Side-chain changes in a minibinder against a CII phage-related protein

The target is a CII phage-related protein from Idiomarina loihiensis, and the sequence used here may be just one domain of it. The binder is a 66-residue miniprotein.

Target sequence: MLRDIDIRQSLIEHLTTRFKSEYKLVEELSISDKRARADVVVLAKSLFNYEIKSDVDSLSRFTTQMFFYDRVFERNFIVTTDKHLAKAIELLPSHWGLLSASPNRQGSVKIKTIKAAKMSPHWEPATALFTLWKSELIDIYEELKLTGPTKSLSREQLIEEISTSSKRGLKQSFKKALTTRDFTSSLRK

Starting binder: MEFIFPDFPFIIIDDSDDSEVRKISYESVENALELLKKIKSKKFKKALLKFLGFTKKKGVWYLYIR

Structure prediction before any mutation:
Amino acid sequence: MLRDIDIRQSLIEHLTTRFKSEYKLVEELSISDKRARADVVVLAKSLFNYEIKSDVDSLSRFTTQMFFYDRVFERNFIVTTDKHLAKAIELLPSHWGLLSASPNRQGSVKIKTIKAAKMSPHWEPATALFTLWKSELIDIYEELKLTGPTKSLSREQLIEEISTSSKRGLKQSFKKALTTRDFTSSLRK
Amino acid sequence: MEFIFPDFPFIIIDDSDDSEVRKISYESVENALELLKKIKSKKFKKALLKFLGFTKKKGVWYLYIR
Repeated sequence: MLRDIDIRQSLIEHLTTRFKSEYKLVEELSISDKRARADVVVLAKSLFNYEIKSDVDSLSRFTTQMFFYDRVFERNFIVTTDKHLAKAIELLPSHWGLLSASPNRQGSVKIKTIKAAKMSPHWEPATALFTLWKSELIDIYEELKLTGPTKSLSREQLIEEISTSSKRGLKQSFKKALTTRDFTSSLRK
Repeated sequence: MEFIFPDFPFIIIDDSDDSEVRKISYESVENALELLKKIKSKKFKKALLKFLGFTKKKGVWYLYIR
């Protein structure tokens, strides 16, 4: 029986040995105003998300989770076991990827890439921006050259103005804000 | 970049600008080929190819890496 921690340790090792370009690996990233929490995220040129479904997990909340992940991350994967493989294949949208987790003889977990993820077709500023701190939103506001009294605008007002601005490069500014964030003090919960 | 595997007619069209995405995609293809060798049912093979993102056009299976 594979539990979350067993899969998670091997997944992180798999990812850190494979990524050659600059990246940050973050666990338990709250997104969209805490409406979802991503298990393992790799912030690189693309935003990668890896959702773990262990032997002890149910898939009951997965559809709701996918809704938020698709609107924030670019490449989304389920990481799961033989127990859930058939159901995962049935449930997954065509753009989601799949990693398998299986026990080896030495008691560790082997991670295999079964299906690569395509770019999410659902990225959406009205959902994604709620992942950011107010200070990050102010940085985006200024980078996009929007004019307004940023110190007096609420976080929600900033998000609404940025979202409705229709400025080119908003997704890239979002990605820059998230990849620039300092995770060292709250990392690895 | 297009690749043709010798055992059956499919083509990979690599249109990605992210080297990590490209690497992941080729790994999935390698693992898929290994799995396809173990499947005897033609119906099951077709279902697996569609699941992996392959599409069939004029008798040839294509995979786009984007």

The site on the target is built around strand residues Phe48, Tyr50, Arg75, Phe77, Leu98 and Lys112 through Lys115. Helices contribute Arg18 and Ile89, and loops add Phe19, Lys45, Leu92, Ala116 and Lys118, among others. The binder approaches mainly with its two helices. All structures and binding effects here are model predictions, so experiments could tell a different story. Each variant is made from, and compared with, the best design so far, the current lead.

Variant 1. Two substitutions fall in the binder's first helix, Glu20 to Asp and Ser28 to Ala. Glu20 lies against target Phe19 and hydrogen-bonds to Ser21 and the backbone of Lys20 and Ser21, while Ser28 rests on target Lys115. The pair appears beneficial to predicted binding, and this becomes the current lead. Asp20 lacks those hydrogen bonds in this model but touches target Phe48 as well as Phe19, and Ala28 stays on Lys115. The shorter acid may sit more snugly, and alanine favors a helix, though either could account for the gain.

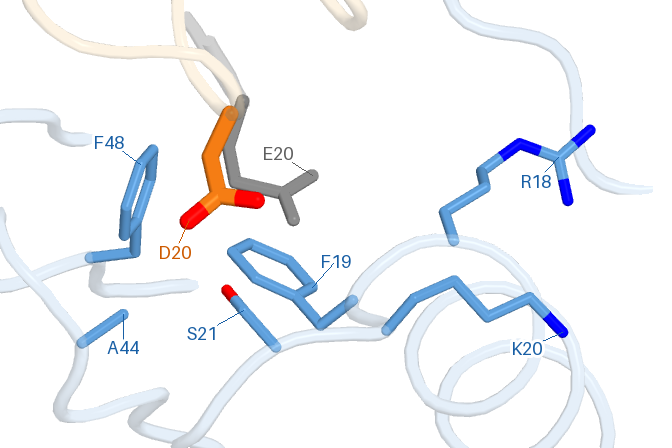
Binder Glu20 to Asp, with the old side chain gray, the new one orange, and target residues, including Phe19, Lys20, Ser21 and Phe48, blue. The close-ups each come from a single predicted structure, whose polar contacts are dashed; the text follows the consensus of the predictions, so the two can differ.

Variant 2. Binder Leu52, in the second helix against target Ile114 and Lys115, goes to Val, and Arg66, whose backbone hydrogen-bonds to target Arg75, goes to Asp. Following these substitutions, the modelled complex shows improved binding, and both are carried forward. Val52 only grazes its old partners, Asp66 keeps the backbone bond, and binder Tyr64 gains one to target Lys118. Removing a positive charge near Arg75 and Lys118 is a plausible reason, although the two changes are not separated.

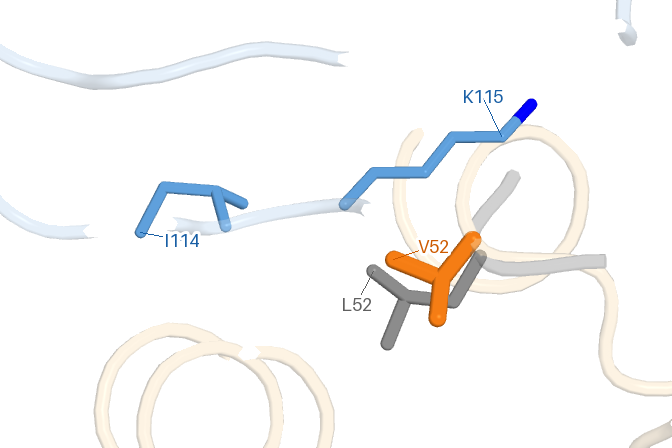
Binder Leu52 to Val, beside target Ile114 and Lys115.

Variant 3. Binder Val21 goes to Asp and Glu27 to Tyr. The valine sits on target Phe48 and Arg75, and the glutamate forms a salt bridge with target Arg18. Owing to these changes, the complex is predicted to weaken sharply, and the lead stands. Asp21 finds no lasting partner, Tyr27 just brushes target Thr113, and the binder's Asp17 and Asp18 lose their contacts with target Lys45. Giving up a nonpolar contact and an ion pair together probably loosens this end of the helix.

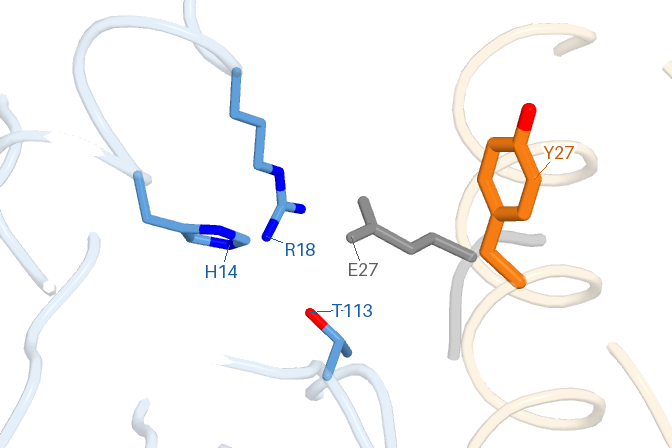
Binder Glu27 to Tyr, with target His14, Arg18 and Thr113.

Variant 4. Binder Ser25, at the fringe of target Ala116, goes to Gly, and Asp66, backbone-bonded to target Arg75, goes to Asn. This pair is worth a look because it doesn't appreciably move predicted binding; the lead is unchanged. Gly25 remains marginal, while Asn66 keeps the backbone bond and adds a hydrogen bond to target Lys118. A neutral polar residue at 66 seems to serve about as well as an acid.

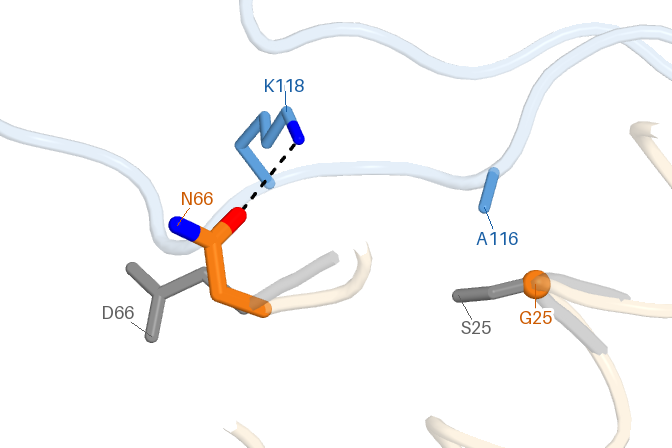
Binder Asp66 to Asn and Ser25 to Gly, with target Ala116 and Lys118.

Variant 5. Binder Ile24 goes to Tyr and Leu48 to Phe. Ile24 nestles among target Phe48, Phe77 and Ala116, and Leu48 contacts target Ile89. Introducing the two aromatics is expected to lower binding, so the variant is set aside. Tyr24 leaves the hydrophobic patch and lies against target Arg18, whereas the binder's new Phe48 reaches target Leu85, Ile89 and Ile114. The likelier culprit is tyrosine, which may be too large for the space isoleucine fills.

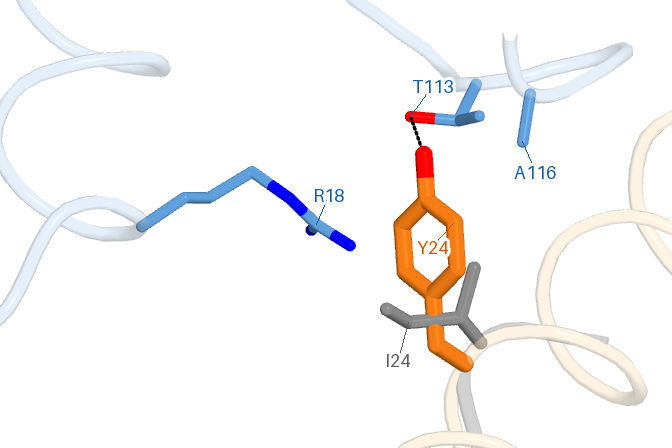
Binder Ile24 to Tyr, with the old binder laid onto the new pose and target Arg18, Thr113 and Ala116 drawn.

Variant 6. Binder Ala28, which lies against target Thr113 and Lys115, goes to Leu, and Leu48, on target Ile89, again goes to Phe. The combination appears strongly detrimental to computed binding and is dropped. Leu28 touches target Thr113, Ile114 and Lys115, but binder Phe48 has no consistent partner, and binder Asn31 and Glu34 lose their hold on target Lys112. A bulky residue at 28 may prop the helix away from the strand.

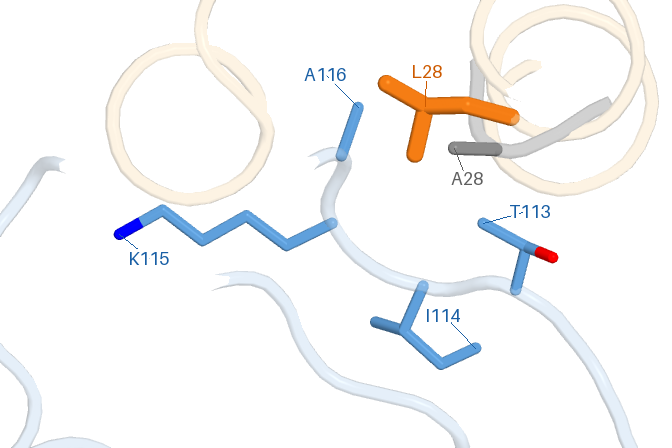
Binder Ala28 to Leu, with target Thr113, Ile114, Lys115 and Ala116.

Variant 7. Four binder residues change: Glu27 to Gln, Ala28 to Asp, Ala32 to Leu and Phe51 to Met. In the lead, Glu27 pairs with target Arg18, Ala28 meets Thr113 and Lys115, and Ala32 skims Ile114. Phe51 sits among target Ile89, Leu92, Leu98 and Lys115, with a backbone hydrogen bond to the last. Following these substitutions, the complex shows severely impaired predicted binding, and none is kept. The binder can no longer be placed with confidence, so there are no new contacts to read. The lost charge, the crowding or the missing aromatic ring could each contribute.

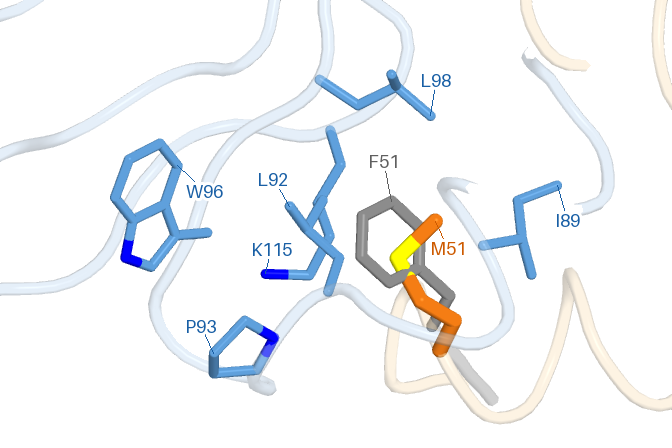
Binder Phe51 to Met, with target residues including Ile89, Leu92, Leu98 and Lys115.

Variant 8. Binder Pro9, a strand residue making no regular contact with the target, goes to Lys, and Leu48, on target Ile89, goes to Phe. Owing to this pair, the modelled complex strengthens, giving a new current lead. Lys9 stays off the interface, and binder Phe48 now leans on target Ile114. The ring may fit better, or removing proline may regularize the strand. Since Phe48 also appears in variants 5 and 6, their losses more likely stem from Tyr24 and Leu28.

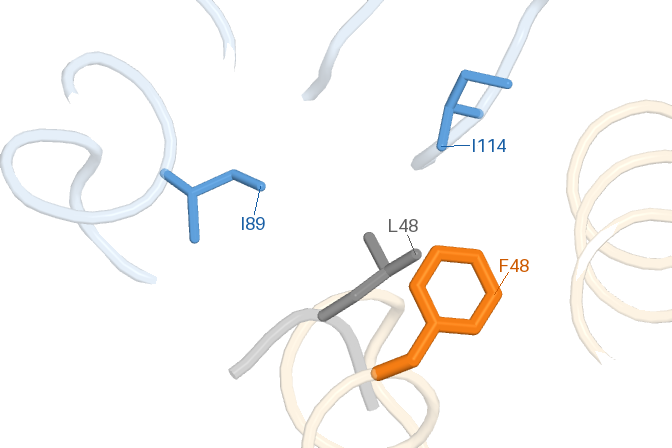
Binder Leu48 to Phe, with target Ile89 and Ile114.

Variant 9. Binder Val21, on target Phe48 and Arg75, goes to Ala. Glu27, which touches target Thr113 and ion-pairs with Arg18, goes to Asp. This shortening is of interest because it leaves predicted binding about where it was, and the lead stays. Ala21 still contacts Arg75, and Asp27 preserves the salt bridge. Set beside variant 3, this suggests that a small nonpolar residue at 21 and an acid at 27 matter more than exact length.

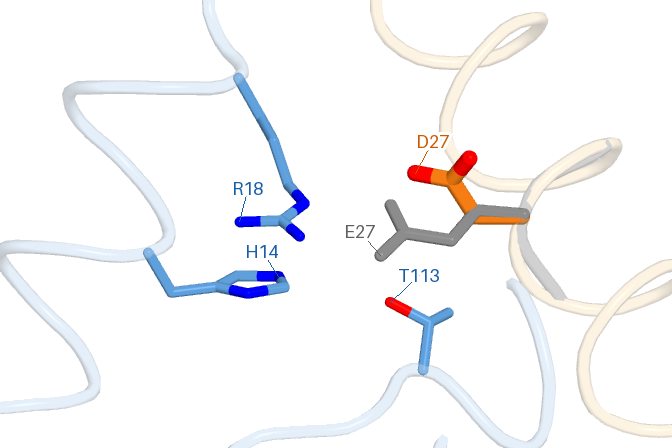
Binder Glu27 to Asp, with target His14, Arg18 and Thr113.

Variant 10. Binder Asn31, hydrogen-bonded to the backbone of target Thr113, goes to Arg, and Phe51, in its cluster of target Ile89, Leu92, Leu98 and Lys115, goes to Met. Introducing these is predicted to lower binding, and neither is retained. Arg31 loses the hydrogen bond and lies against target Lys112 and Ile114, bringing two positive charges together. Met51 keeps only Ile89, and its backbone bond is gone. Repulsion and poorer hydrophobic filling are both credible causes.

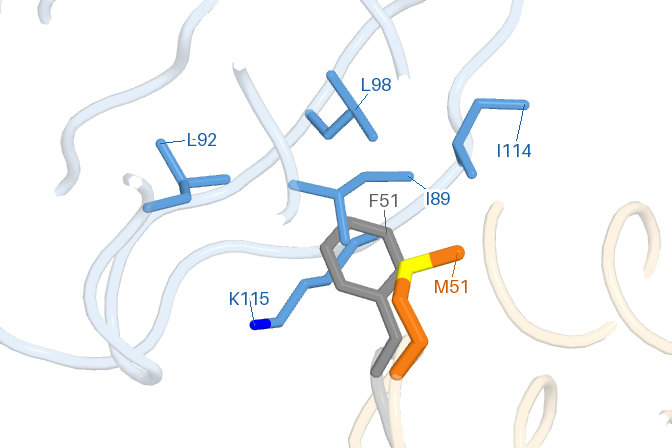
Binder Phe51 to Met, with target Ile89, Leu92, Leu98, Ile114 and Lys115.

Variant 11. The binder takes Phe10 to Leu, Ser25 to Gly, Glu27 to Asp and Ala32 to Ser. Phe10 and Ala32 have no persistent target partner, Ser25 grazes target Ala116, and Glu27 engages target Arg18 and Thr113. The set appears beneficial to computed binding and becomes the current lead. Asp27 holds the salt bridge, Ser32 lightly touches target Ile114, and Leu10 and Gly25 make little or no contact. Binder Ala28 gains target Ala116 and Leu35 gains Ile114, hinting that the helix settles differently. Gly25 and Asp27 each featured in a neutral variant, and the contacts single out no one cause.

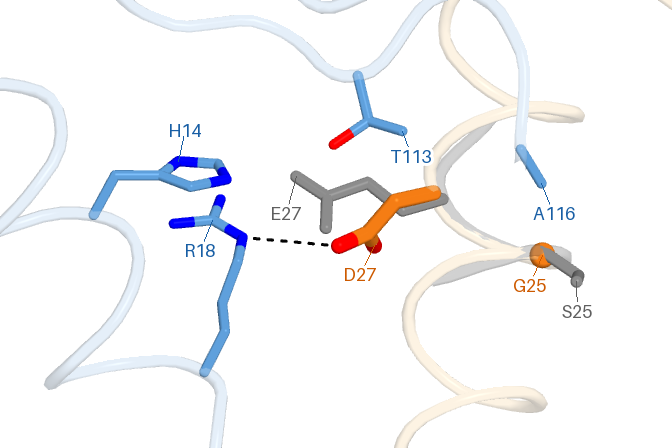
Binder Glu27 to Asp and Ser25 to Gly, with target His14, Arg18, Thr113 and Ala116.

Variant 12. Binder Asp15, in a loop, goes to Leu, and Phe44, in the second helix, goes to Lys; neither is in regular contact with the target. Following these substitutions, the complex shows essentially unchanged predicted binding, and the lead remains. The new side chains also stay clear of the target, which probably explains why such different chemistry is tolerated.

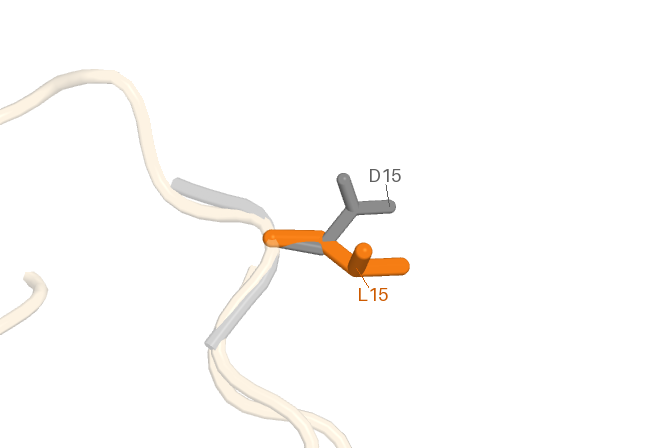
Binder Asp15 to Leu, with no target residue near enough to draw.

Variant 13. The binder substitutions are Asp17 to Tyr, Ile24 to Thr, Val52 to Thr and Tyr64 to Leu. Asp17 and Tyr64 make backbone hydrogen bonds to target Lys45 and Lys118 respectively, Ile24 occupies the Phe48, Phe77 and Ala116 patch, and Val52 skims Ile114 and Lys115. Owing to these changes, the modelled complex weakens greatly, and they are discarded. Both backbone bonds disappear, as does the one from binder Phe51 to target Lys115. Thr52 stays peripheral, and Thr24 no longer reaches target Phe48. Threonine may be too small and polar for that patch, but the blame cannot be apportioned.

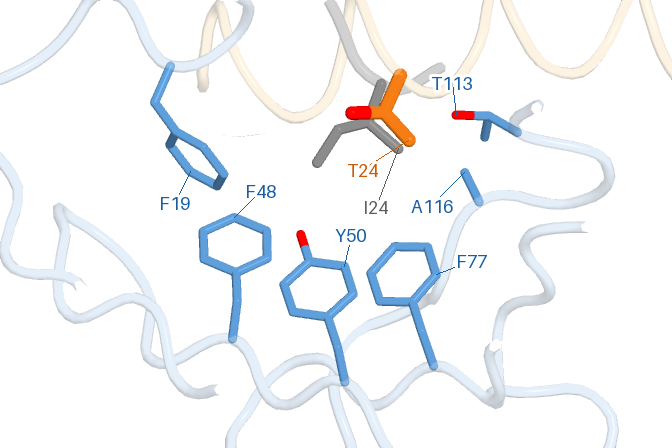
Binder Ile24 to Thr, with target residues including Phe48, Tyr50, Phe77 and Ala116.

Variant 14. Binder Lys23, at the edge of target Arg18, goes to Gln, as does binder Lys45, which has no settled target partner. The pair is instructive because it doesn't noticeably shift predicted binding, leaving the lead in place. Gln23 is just as marginal and Gln45 stays out of contact, so these two charges seem to matter little.

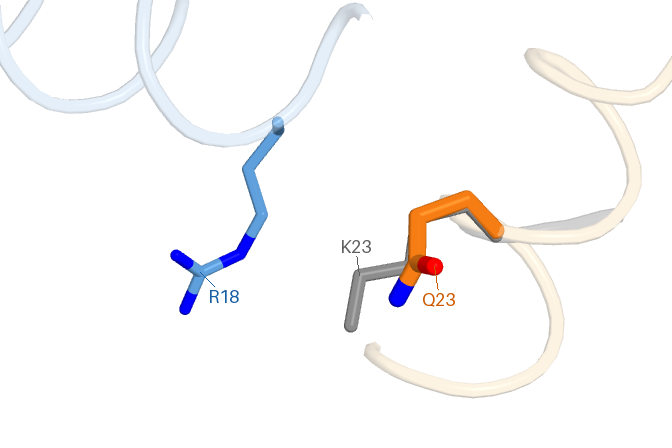
Binder Lys23 to Gln, beside target Arg18.

Variant 15. The binder takes Val21 to Arg, Lys23 to Ser, Asp27 to Glu and Asp66 to Arg. Val21 rests on target Arg75, Lys23 grazes Arg18, Asp27 ion-pairs with Arg18, and Asp66 has both its backbone bond to Arg75 and a salt bridge to Lys118. Introducing this set is expected to lower binding, so the lead is kept. Glu27 maintains the salt bridge and Ser23 is out of contact. Arg21, however, puts its charge against target Arg75, while Arg66 loses both interactions and binder Tyr64 loses its bond to Lys118. Added positive charge beside these basic residues is the likeliest explanation.

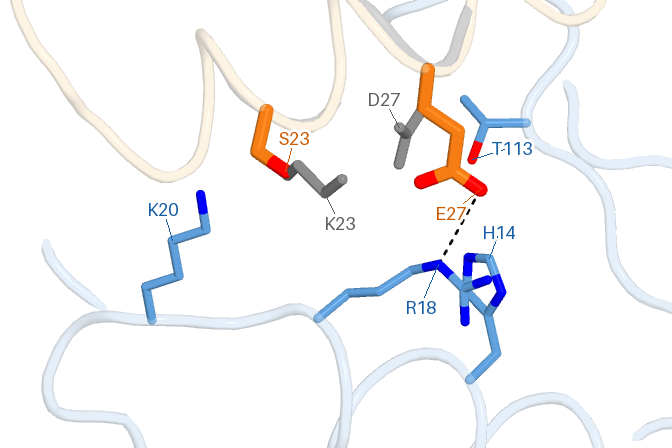
Binder Asp27 to Glu and Lys23 to Ser, with target His14, Arg18, Lys20 and Thr113.

The best design overall is variant 11, which also carries the substitutions of variants 1, 2 and 8. It is predicted to bind far better than the starting design, with a confidently modelled interface.

Final binder: MEFIFPDFKLIIIDDSDDSDVRKIGYDAVENSLELLKKIKSKKFKKAFLKFVGFTKKKGVWYLYID

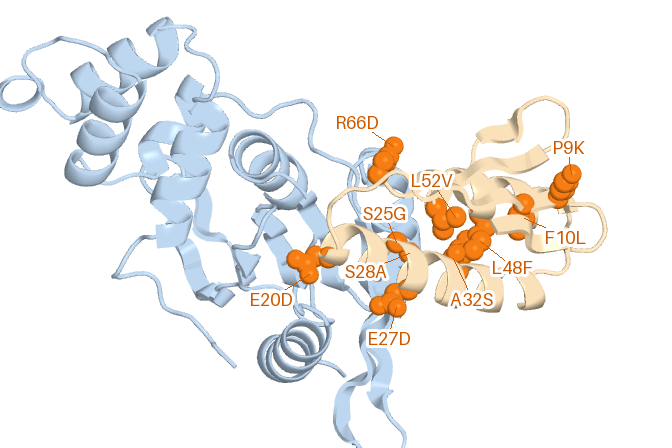
The whole final complex, with the target pale blue, the binder pale orange and the side chains that differ from the start as orange spheres.

For this target, the predictions favor hydrophobic anchors surrounded by acidic or neutral polar residues, with the caveat that every variant changes several positions at once. The apparent anchors are binder Ile24, on target Phe48, Phe77 and Ala116, and binder Phe51, among Ile89, Leu92, Leu98 and Lys115. Binder Leu35 and Phe48 add contact with target Ile114. Binder positions 21 and 28 suit small nonpolar residues, 27 an acid for target Arg18, and 31 an asparagine for the Thr113 backbone. Aspartate fits at 20, and aspartate or asparagine at 66. The backbone hydrogen bonds from binder residues 17, 51, 64 and 66 look worth preserving. The predictions argue against arginine at 21, 31 or 66, bulk at 28, an acid at 21 or 28, loss of the acid at 27, tyrosine or threonine at 24, and methionine at 51.